Biochemist: Which surface of the target does this binder cover?

Structural biologist: A patch made of helices and the loops beside them. Leucine and alanine side chains give it a greasy floor, glutamine and arginine line the edges, and a glycine-phenylalanine-lysine loop and the end of the chain complete it. The binder lays its long first helix across this patch, and the stretch around its fourth helix adds backbone hydrogen bonds.

Biochemist: The target is the Holliday junction DNA helicase RuvA C-terminal domain-containing protein from a Myxococcales bacterium, and the binder is a 78-residue minibinder. Here are the starting sequences.

Target: MVAHLAEIDRREVYERDGAQCCFVSESGVRCTAKAFLQYDHIEATGIGGGDGASNGRIFCASHNLNAAKKTFGRKHVEEKMRLRQRRRSDTEDAEAREKQDKLLLALTSQGFKKGEAKKATEKLAREARTLSLQELLRRALALLVPR

Starting binder: NLTPRERQRRGFRLMIEVVLEESRDELPADSPDRRRLEAILADEAQLSALFERGRPGYRRALLDPSVSLADFFAQAAQ

Structure prediction before any mutation:
């Protein structure tokens, strides 16, 4: 009952609103976004809103995010966004760590002492996210080769 | 402990290896320059000779990021 009926109501809301974000600014200007549209309730069902089309609206991604912040609280939405950002950052950190591990292994395989090689790779940790292994090695050798 | 010269030679070898791995567009598998550098890496006498020949310019090339190390090594190996 719930999922099937909600699907019908969403199509009715979609057609009613002209397949366009229905947010209206304080100055009375309707948003013109027609992509990435999201259905939700005007009044949350948790506070008495119904499931019918009269309690439905379509927002673009930006205005739906603002409505979600209002409904679920800013901290909840920011926490979800923080977790998504962390996943991307973890991937970039893993790639940088792989470059640093390769750099350290390459230096020690050539007879550089592990302590000095590790110090050099740690000095370049920030650059490992953006520089190629060749550029990292260029900088590491500049640190190690003079003495 | 490695002497300063020995550090330079070992860094020189390692840089050639990384350049060959990462500069496949500049040094394709079928290029004479790539094959020459690969042969040099396989022969310690040839590597030592290349190092001594390239040593005066290598430090400057290493410190200048605008210098193509692929070009530097290819020219030194000629």
């Amino acid at each position: 009952m719930v999922a099937h009926l909600a699907e019908i109501d969403r199509r009715e809301v979609y057609e009613r609103d002209g397949a366009q974000c229905c947010f209206v600014s304080e100055s009375g200007v309707r948003c013109t976004a027609k992509a990435f549209l999201q259905y939700d309730h005007i009044e949350a069902t948790g506070i008495g809103g119904g499931d019918g089309a009269s309690n439905g609206r379509i927002f673009c991604a930006s205005h739906n995010l603002n409505a979600a912040k209002k409904t679920f609280g800013r901290k909840h939405v920011e926490e979800k966004m923080r977790l998504r950002q962390r996943r991307r950052s973890d991937t970039e950190d893993a790639e940088a760590r792989e470059k640093q591990d390769k750099l350290l292994l390459a230096l020690t395989s050539q007879g550089f002492k592990k302590g000095e090689a590790k110090k050099a790779t740690e000095k370049l940790a920030r650059e490992a996210r953006t520089l190629s292994l060749q550029e990292l090695l260029r900088r590491a050798l500049a640190l190690l080769v003079p003495r | 402990n490695l002497t300063p010269r020995e550090r330079q030679r070992r860094g020189f070898r390692l840089m050639i290896e990384v350049v060959l791995e990462e500069s496949r567009d500049e040094l394709p598998a079928d290029s004479p320059d790539r094959r020459r550098l690969e042969a040099i890496l396989a022969d310690e006498a040839q590597l030592s000779a290349l190092f001594e020949r390239g040593r005066p310019g290598y430090r400057r090339a290493l410190l200048d990021p605008s210098v193509s190390l692929a070009d530097f090594f290819a020219q030194a190996a000629q």

Structural biologist: Every structure and every binding effect we discuss is computed, not measured, so whether any of these designs really binds is unknown.

Biochemist: Begin with Arg10, on the binder's first helix. What does R10Y do?

Structural biologist: It brings a large predicted loss, so the starting design remains the current lead. Arg10 packs on the target's Gln110 and its side chain hydrogen-bonds to that residue's backbone. With Tyr10 the model gives no trustworthy placement, so no new contacts can be read. Tyrosine lacks arginine's positive charge, which may be what this polar spot misses.

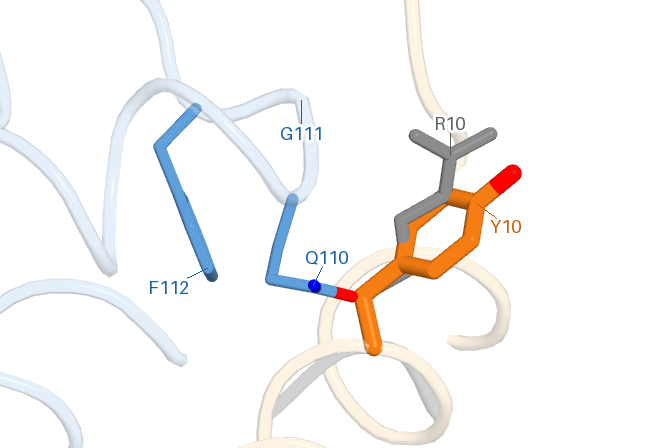
Close-up of R10Y, with the old side chain in gray, the new one in orange and the target's Gln110, Gly111 and Phe112 in blue. Each close-up shows one of several predicted models, with close polar atoms joined by dashes; the text goes by what most predictions agree on, which may be fewer bonds.

Biochemist: Further along the same helix, how does V19L fare?

Structural biologist: Predicted affinity decreases, and the current lead is unchanged. Val19 packs on the target's Gln134, while Leu19 only grazes it. The binder's Met15 and Ser23 pick up contacts with Gln134, but Glu22 loses its hydrogen bonds to the backbone of the target's Leu133 and Gln134. Leucine is larger than valine, and the extra bulk probably fits less well here.

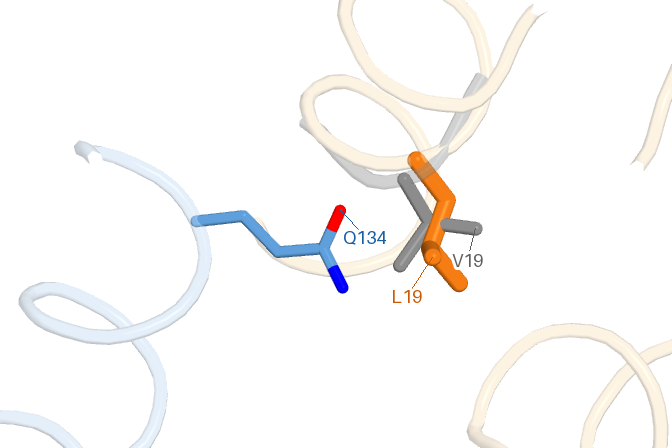
Close-up of V19L beside the target's Gln134, with the old binder laid onto the new pose.

Biochemist: The next design has two replacements on the first helix, R10D and R13H. What is the outcome?

Structural biologist: The pair is predicted to weaken binding severely, and it is not carried forward. Arg10 has the Gln110 contacts already described, and Arg13 just reaches the same target residue. Neither Asp10 nor His13 is placed with confidence. Asp10 turns a positive charge negative, a plausible source of trouble, but the two replacements can't be separated.

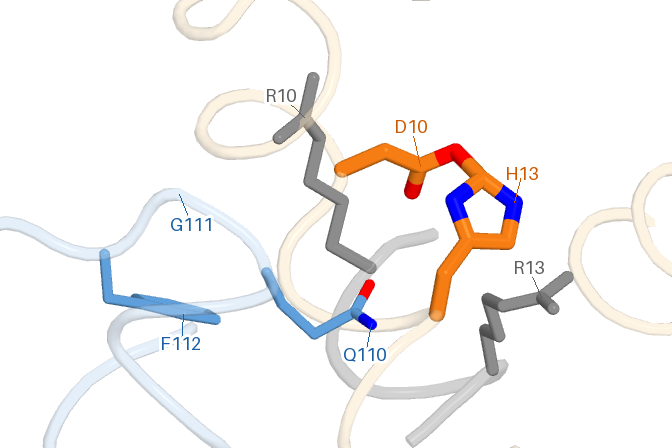
Close-up of R10D and R13H near the target's Gln110, Gly111 and Phe112, with the variant laid onto the earlier design's pose.

Biochemist: Now L50F, on the third helix.

Structural biologist: Here the predicted effect is positive, and Phe50 enters the current lead. Neither Leu50 nor Phe50 has a steady contact with the target. Elsewhere, the binder's Arg7 now packs on the target's Val145 and Leu69 on Gln134, while Leu62 gives up Leu141. Phenylalanine is the bulkier side chain and may act through the binder's own packing, but the contacts don't settle that.

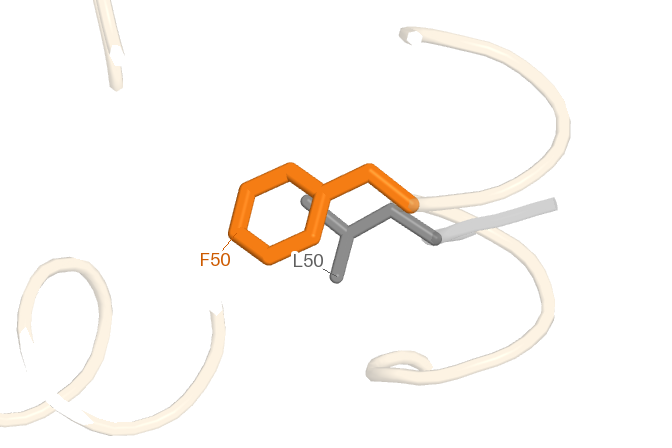
Close-up of L50F, where no target residue is close enough to be drawn.

Biochemist: With Phe50 in place, what do A61F on the fourth helix and L69V on the fifth do together?

Structural biologist: Predicted affinity is essentially unchanged, so the current lead stays. Phe61 keeps the backbone hydrogen bond to the target's Arg138 and adds packing on it, whereas Val69 keeps Gln134 but loses Arg138. Other binder residues shift too: Met15, Glu17 and Val18 gain the target's Leu141, Ala35 and Phe36, while Arg7, Val19 and Leu62 each lose a contact. Gains and losses seem to offset each other.

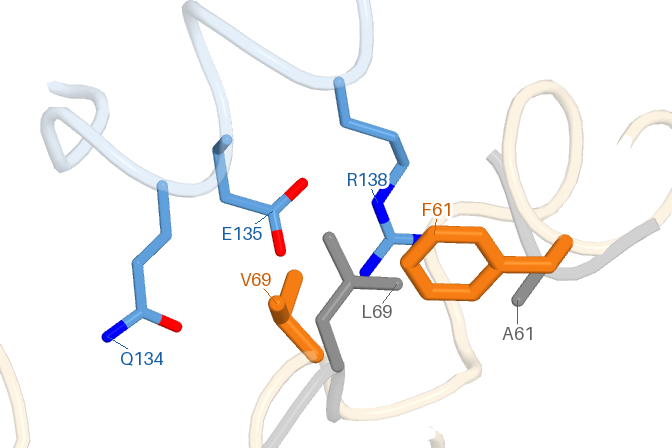
Close-up of L69V and A61F near the target's Gln134, Glu135 and Arg138, with the old binder laid onto the new pose.

Biochemist: Back to the first helix: what about R13L by itself?

Structural biologist: It is predicted to impair binding badly, and Arg13 stays. That is a big effect for a residue that only just reaches the target's Gln110, and Leu13 has no reliable placement to compare. Losing a positive charge may matter, though the contacts don't explain the size of the drop.

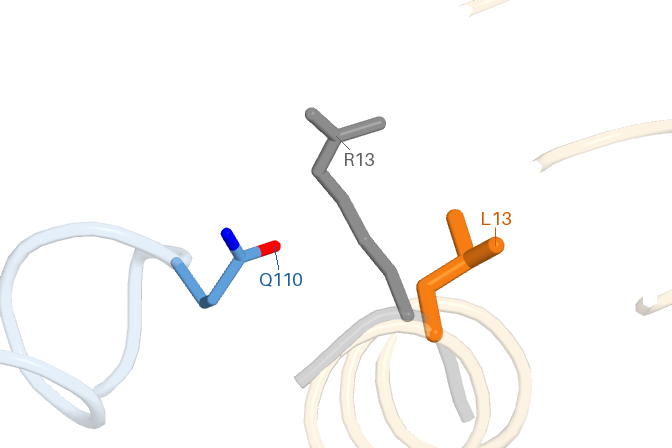
Close-up of R13L beside the target's Gln110.

Biochemist: Then D64E and P65Y, neighbours in the loop after the fourth helix?

Structural biologist: Together they bring a predicted loss, and the current lead holds. Asp64 and Pro65 sit at the margin of the target's Arg138. Glu64 and Tyr65 both make backbone hydrogen bonds to it, and Tyr65 also packs on Arg138 and Arg139. Arg7 and Arg10 gain packing on Pro146 and Phe112, and Met15 exchanges Leu137 for Leu141. Val19, however, loses Gln134 and Leu62 its backbone bond to Arg138. Tyrosine's bulk may disturb those neighbours, but the pair can't be split.

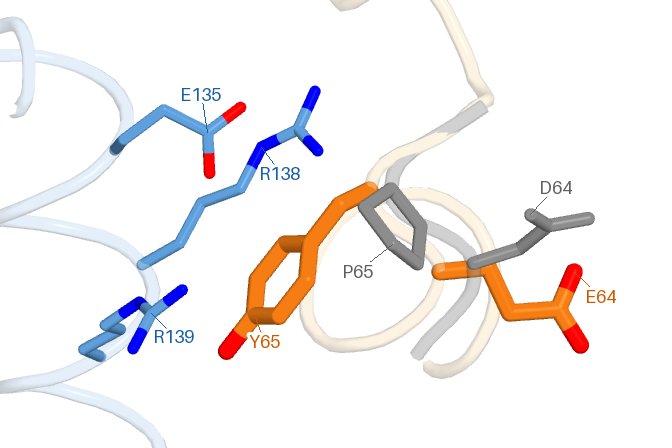
Close-up of P65Y and D64E near the target's Glu135, Arg138 and Arg139.

Biochemist: Ser23 sits in the loop just past the first helix. What does S23P do?

Structural biologist: Predicted affinity decreases, so Ser23 is retained. Ser23 makes only marginal contact with the target's Gln134, and Pro23 has no steady contact at all. Met15 gains Gln134 and Leu62 gains Leu141, while Arg7 loses Val145 and Leu69 loses Gln134. Proline's rigidity may shift the chain here, but the mixed contacts are weak evidence.

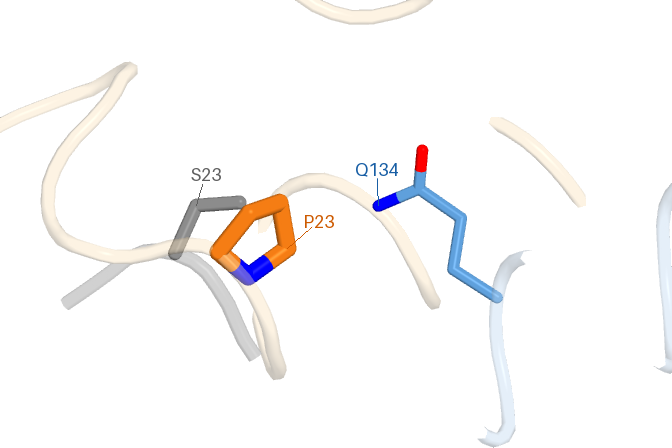
Close-up of S23P beside the target's Gln134.

Biochemist: And M15A, in the middle of the first helix?

Structural biologist: A large predicted loss, and the replacement is dropped. Met15 packs on the target's Leu137 and Arg138. The model can't place Ala15 dependably, but alanine is far smaller and probably leaves much of that nonpolar contact unfilled.

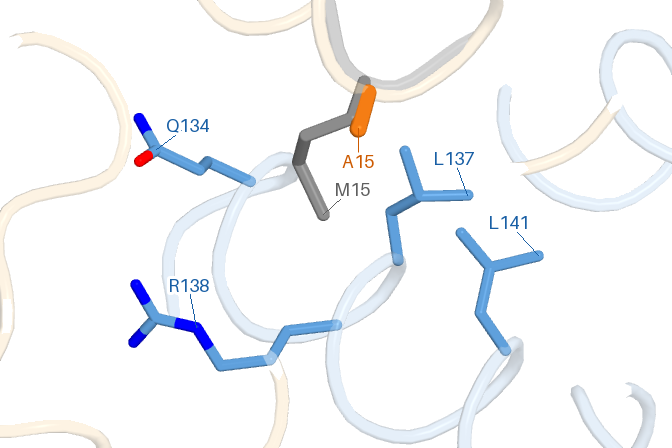
Close-up of M15A near the target's Gln134, Leu137, Arg138 and Leu141.

Biochemist: What does V18L do, one turn on from Leu14?

Structural biologist: It is predicted to weaken binding, and Val18 remains in the current lead. Both Val18 and Leu18 pack on the target's Leu133, Gln134 and Leu137, so the change shows up next door, where Glu22 loses its packing on Leu133 and its hydrogen bond to that residue's backbone. Leucine's extra size may crowd this part of the interface.

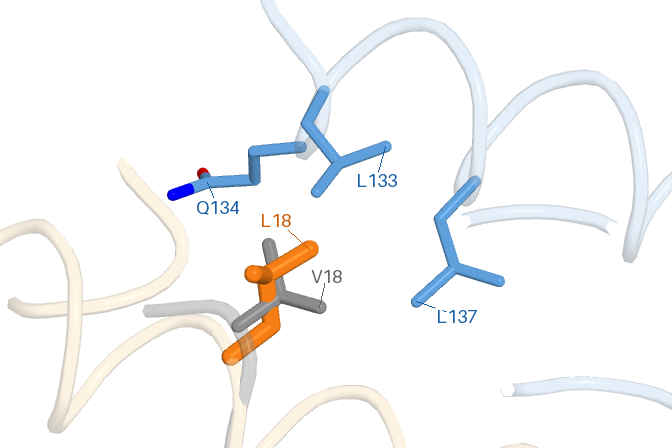
Close-up of V18L near the target's Leu133, Gln134 and Leu137.

Biochemist: Next, L14Y on the first helix comes with L69N on the fifth.

Structural biologist: The predicted effect is strongly negative, and neither is kept. Leu14 packs on the target's Ala106, Leu107, Gln110 and Leu137, and Leu69 on Gln134 and Arg138. Neither new side chain has a dependable position. Tyrosine is larger and more polar than leucine, which may suit a greasy pocket poorly, but L69N could contribute as well.

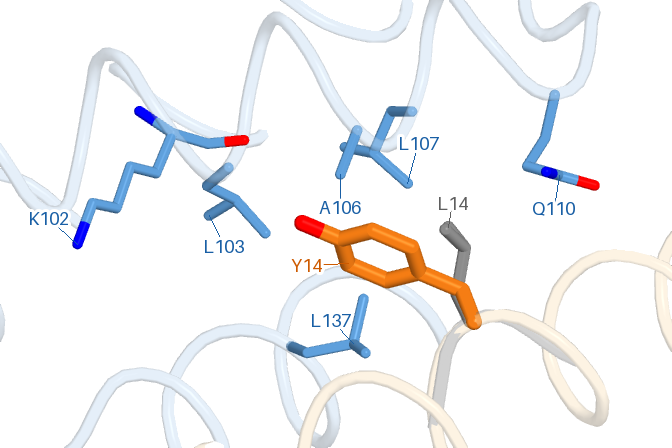
Close-up of L14Y near the target's Lys102, Leu103, Ala106, Leu107, Gln110 and Leu137, with the variant laid onto the earlier design's pose.

Biochemist: What happens with R7E and E22I, towards opposite ends of that helix?

Structural biologist: Together they are predicted to impair binding greatly, so Arg7 and Glu22 stay. Arg7 forms a salt bridge with the target's Glu116, packs on Phe112 and Val145, and hydrogen-bonds to the backbone of Leu144. Glu22 packs on Leu133 and hydrogen-bonds to the backbone of Leu133 and Gln134. The new contacts can't be read with confidence. Glu7 would put like charges near each other at Glu116, a likely problem, though E22I's share is unknown.

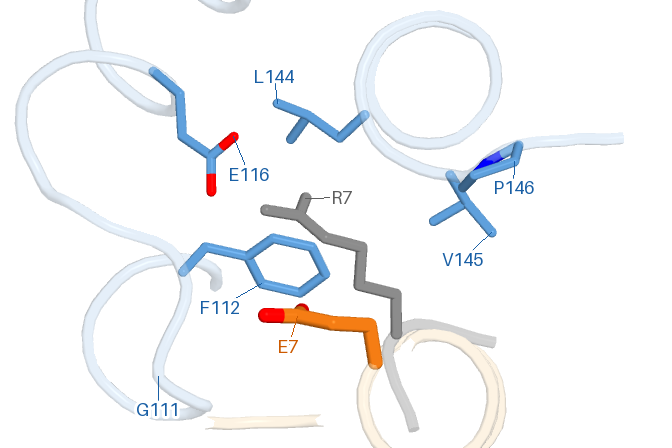
Close-up of R7E near the target's Gly111, Phe112, Glu116, Leu144, Val145 and Pro146.

Biochemist: Consider L14A as a single replacement.

Structural biologist: That is a predicted loss, and Leu14 is kept. Ala14 holds on to the target's Gln110 but loses Ala106, Leu107 and Leu137. Arg13 and Glu17 gain contacts with Gln110 and Glu22 packs on Gln134, while Leu69 loses Gln134. Alanine is probably too small to fill the nonpolar space.

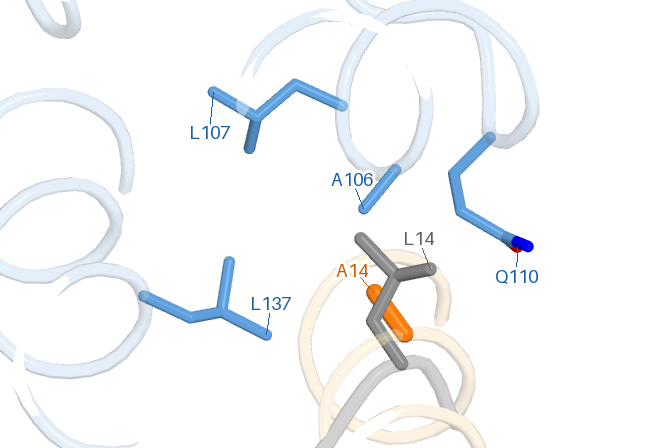
Close-up of L14A near the target's Ala106, Leu107, Gln110 and Leu137.

Biochemist: And L14P at the same position?

Structural biologist: Predicted affinity decreases sharply, and the current lead stands. Like Ala14, Pro14 packs only on the target's Gln110. Arg10 gains Gly111 and Phe112, and Glu22 gains Gln134, but Leu62 loses its backbone hydrogen bond to Arg138 and Leu69 loses Gln134. Proline tends to disrupt helices, which may make it especially costly here.

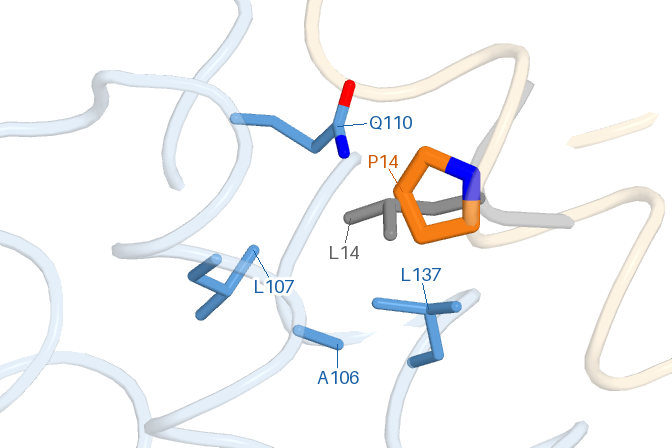
Close-up of L14P near the target's Ala106, Leu107, Gln110 and Leu137.

Biochemist: How does R10T together with L69D turn out?

Structural biologist: It carries a large predicted loss, so both original residues stay. No reliable position emerges for Thr10 or Asp69. Threonine is short and uncharged, so it probably can't stand in for Arg10 at the target's Gln110. Asp69 puts a charge where a nonpolar side chain packs, and the design doesn't say which change costs more.

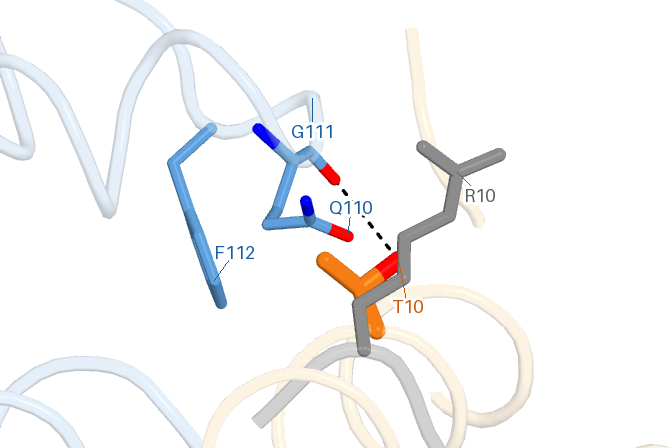
Close-up of R10T near the target's Gln110, Gly111 and Phe112.

Biochemist: L14A returns, this time with L69I.

Structural biologist: The pair is predicted to weaken binding and is set aside. Ala14 again keeps only the target's Gln110, and Ile69 keeps Arg138 but not Gln134. Arg13, Glu17 and Glu22 make the same new contacts as with L14A alone. That single replacement also brings a predicted loss, so alanine's small size may be enough to account for this one; L69I's own effect stays unclear.

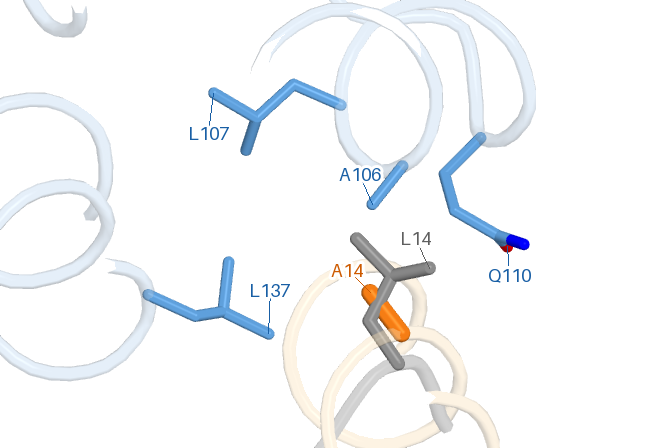
Close-up of L14A, from the design that also has L69I, near the target's Ala106, Leu107, Gln110 and Leu137.

Biochemist: What about L14V with L62P, on the first and fourth helices?

Structural biologist: Binding is predicted to suffer heavily, and the current lead is untouched. Leu62 packs on the target's Arg138 and makes a backbone hydrogen bond to it. Neither Val14 nor Pro62 is positioned reliably. Proline within a helix is a plausible culprit, but valine is also smaller than leucine, and the two effects can't be separated.

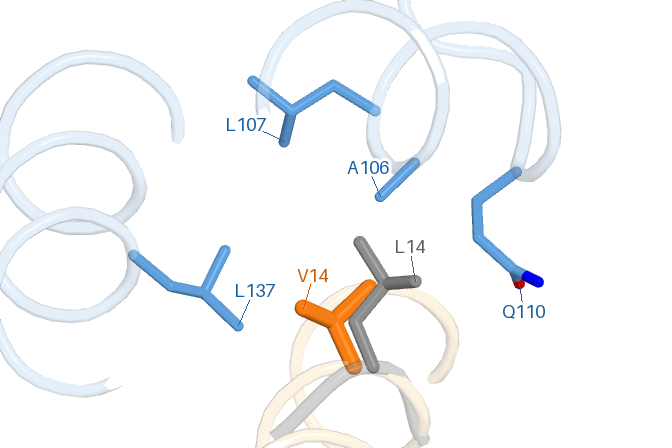
Close-up of L14V near the target's Ala106, Leu107, Gln110 and Leu137, with the variant laid onto the earlier design's pose.

Biochemist: Now L2M, near the start of the chain, with R60E on the fourth helix.

Structural biologist: This pair is predicted to improve binding, so Met2 and Glu60 join Phe50 in the current lead. Leu2 only skims the target's Gln110, Gly111 and Phe112, whereas Met2 packs on Gly111 and Phe112. Position 60 has no steady target contact before or after. There are costs: Arg7 loses Val145, Arg10 its hydrogen bond to the backbone of Gln110, and Leu69 its packing on Gln134. Methionine's long, nonpolar side chain probably suits Phe112, but R60E may also contribute.

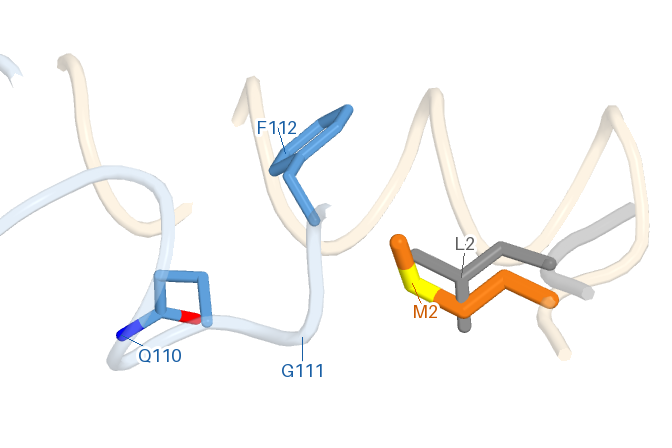
Close-up of L2M near the target's Gln110, Gly111 and Phe112.

Biochemist: Against that lead, what do L14I and E22S do?

Structural biologist: They produce a predicted loss and are not adopted. Ile14 packs only on the target's Ala106, losing Leu107, Gln110 and Leu137. Ser22 barely reaches Gln134, in place of Glu22's packing and hydrogen bonds. The binder's Glu21 gains a salt bridge with the target's Lys102, which evidently doesn't compensate. Serine is shorter than glutamate and uncharged, a likely part of the loss, but the shares can't be divided.

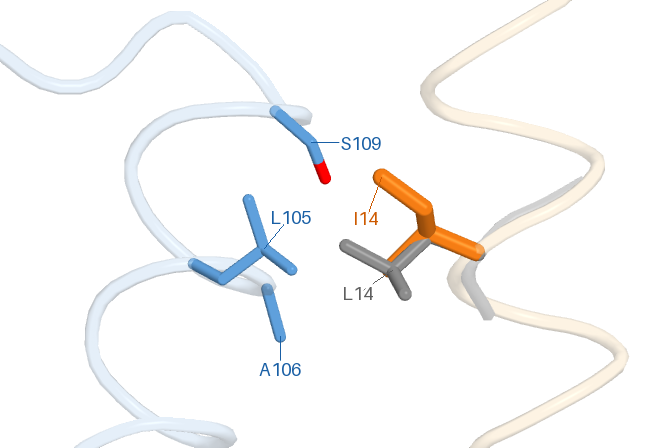
Close-up of L14I near the target's Leu105, Ala106 and Ser109, with the old binder laid onto the new pose.

Biochemist: So which design is the overall best?

Structural biologist: The one with L2M, L50F and R60E. Its predicted gain over the starting design is large, and its modelled interface is confident.

Final binder: NMTPRERQRRGFRLMIEVVLEESRDELPADSPDRRRLEAILADEAQLSAFFERGRPGYREALLDPSVSLADFFAQAAQ

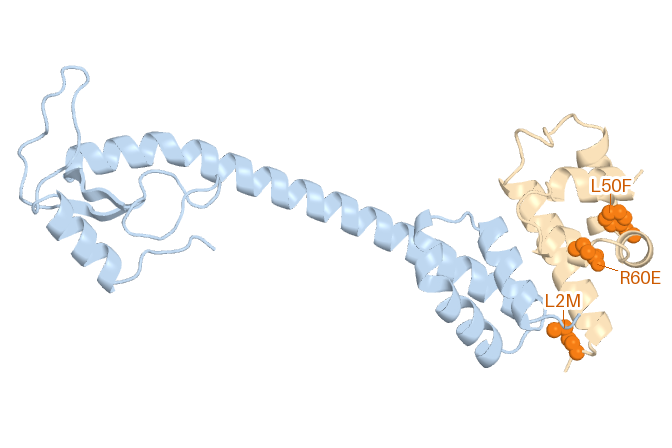
The whole final complex, with the target in pale blue, the binder in pale orange and the side chains that differ from the start as orange spheres.

Biochemist: What does this target want from a binder?

Structural biologist: The predictions favor a first helix with a nonpolar face and well-placed charges. Position 14 wants leucine: alanine falls short alone, proline does much worse, and tyrosine, valine and isoleucine all appear in losing pairs. Position 15 wants a long nonpolar side chain such as methionine over the target's Leu137 and Arg138. Positions 18 and 19 favor valine over the larger leucine.

Biochemist: And the charged positions?

Structural biologist: Keep arginine at 10, where tyrosine alone brings a large predicted loss and aspartate and threonine fail in pairs. Keep it at 13 too, though the contacts don't explain why. Arg7 suits the target's Glu116, and Glu22 holds the backbone of Leu133 and Gln134; both were replaced only in pairs, so their separate worth is less certain.

Biochemist: What about the rest of the binder?

Structural biologist: Near the start of the chain, a flexible nonpolar residue such as Met2 looks favorable against Phe112, with the doubt that it arrived alongside R60E. Phe50 helps without touching the target. Around the fourth helix, backbone hydrogen bonds to the target's Arg138 recur, so avoid proline at 62, a cautious lesson from one pair. Proline at 23 is also unfavorable. Position 69 is unresolved: valine is tolerated alongside A61F, while asparagine and aspartate appear only in pairs with large predicted losses.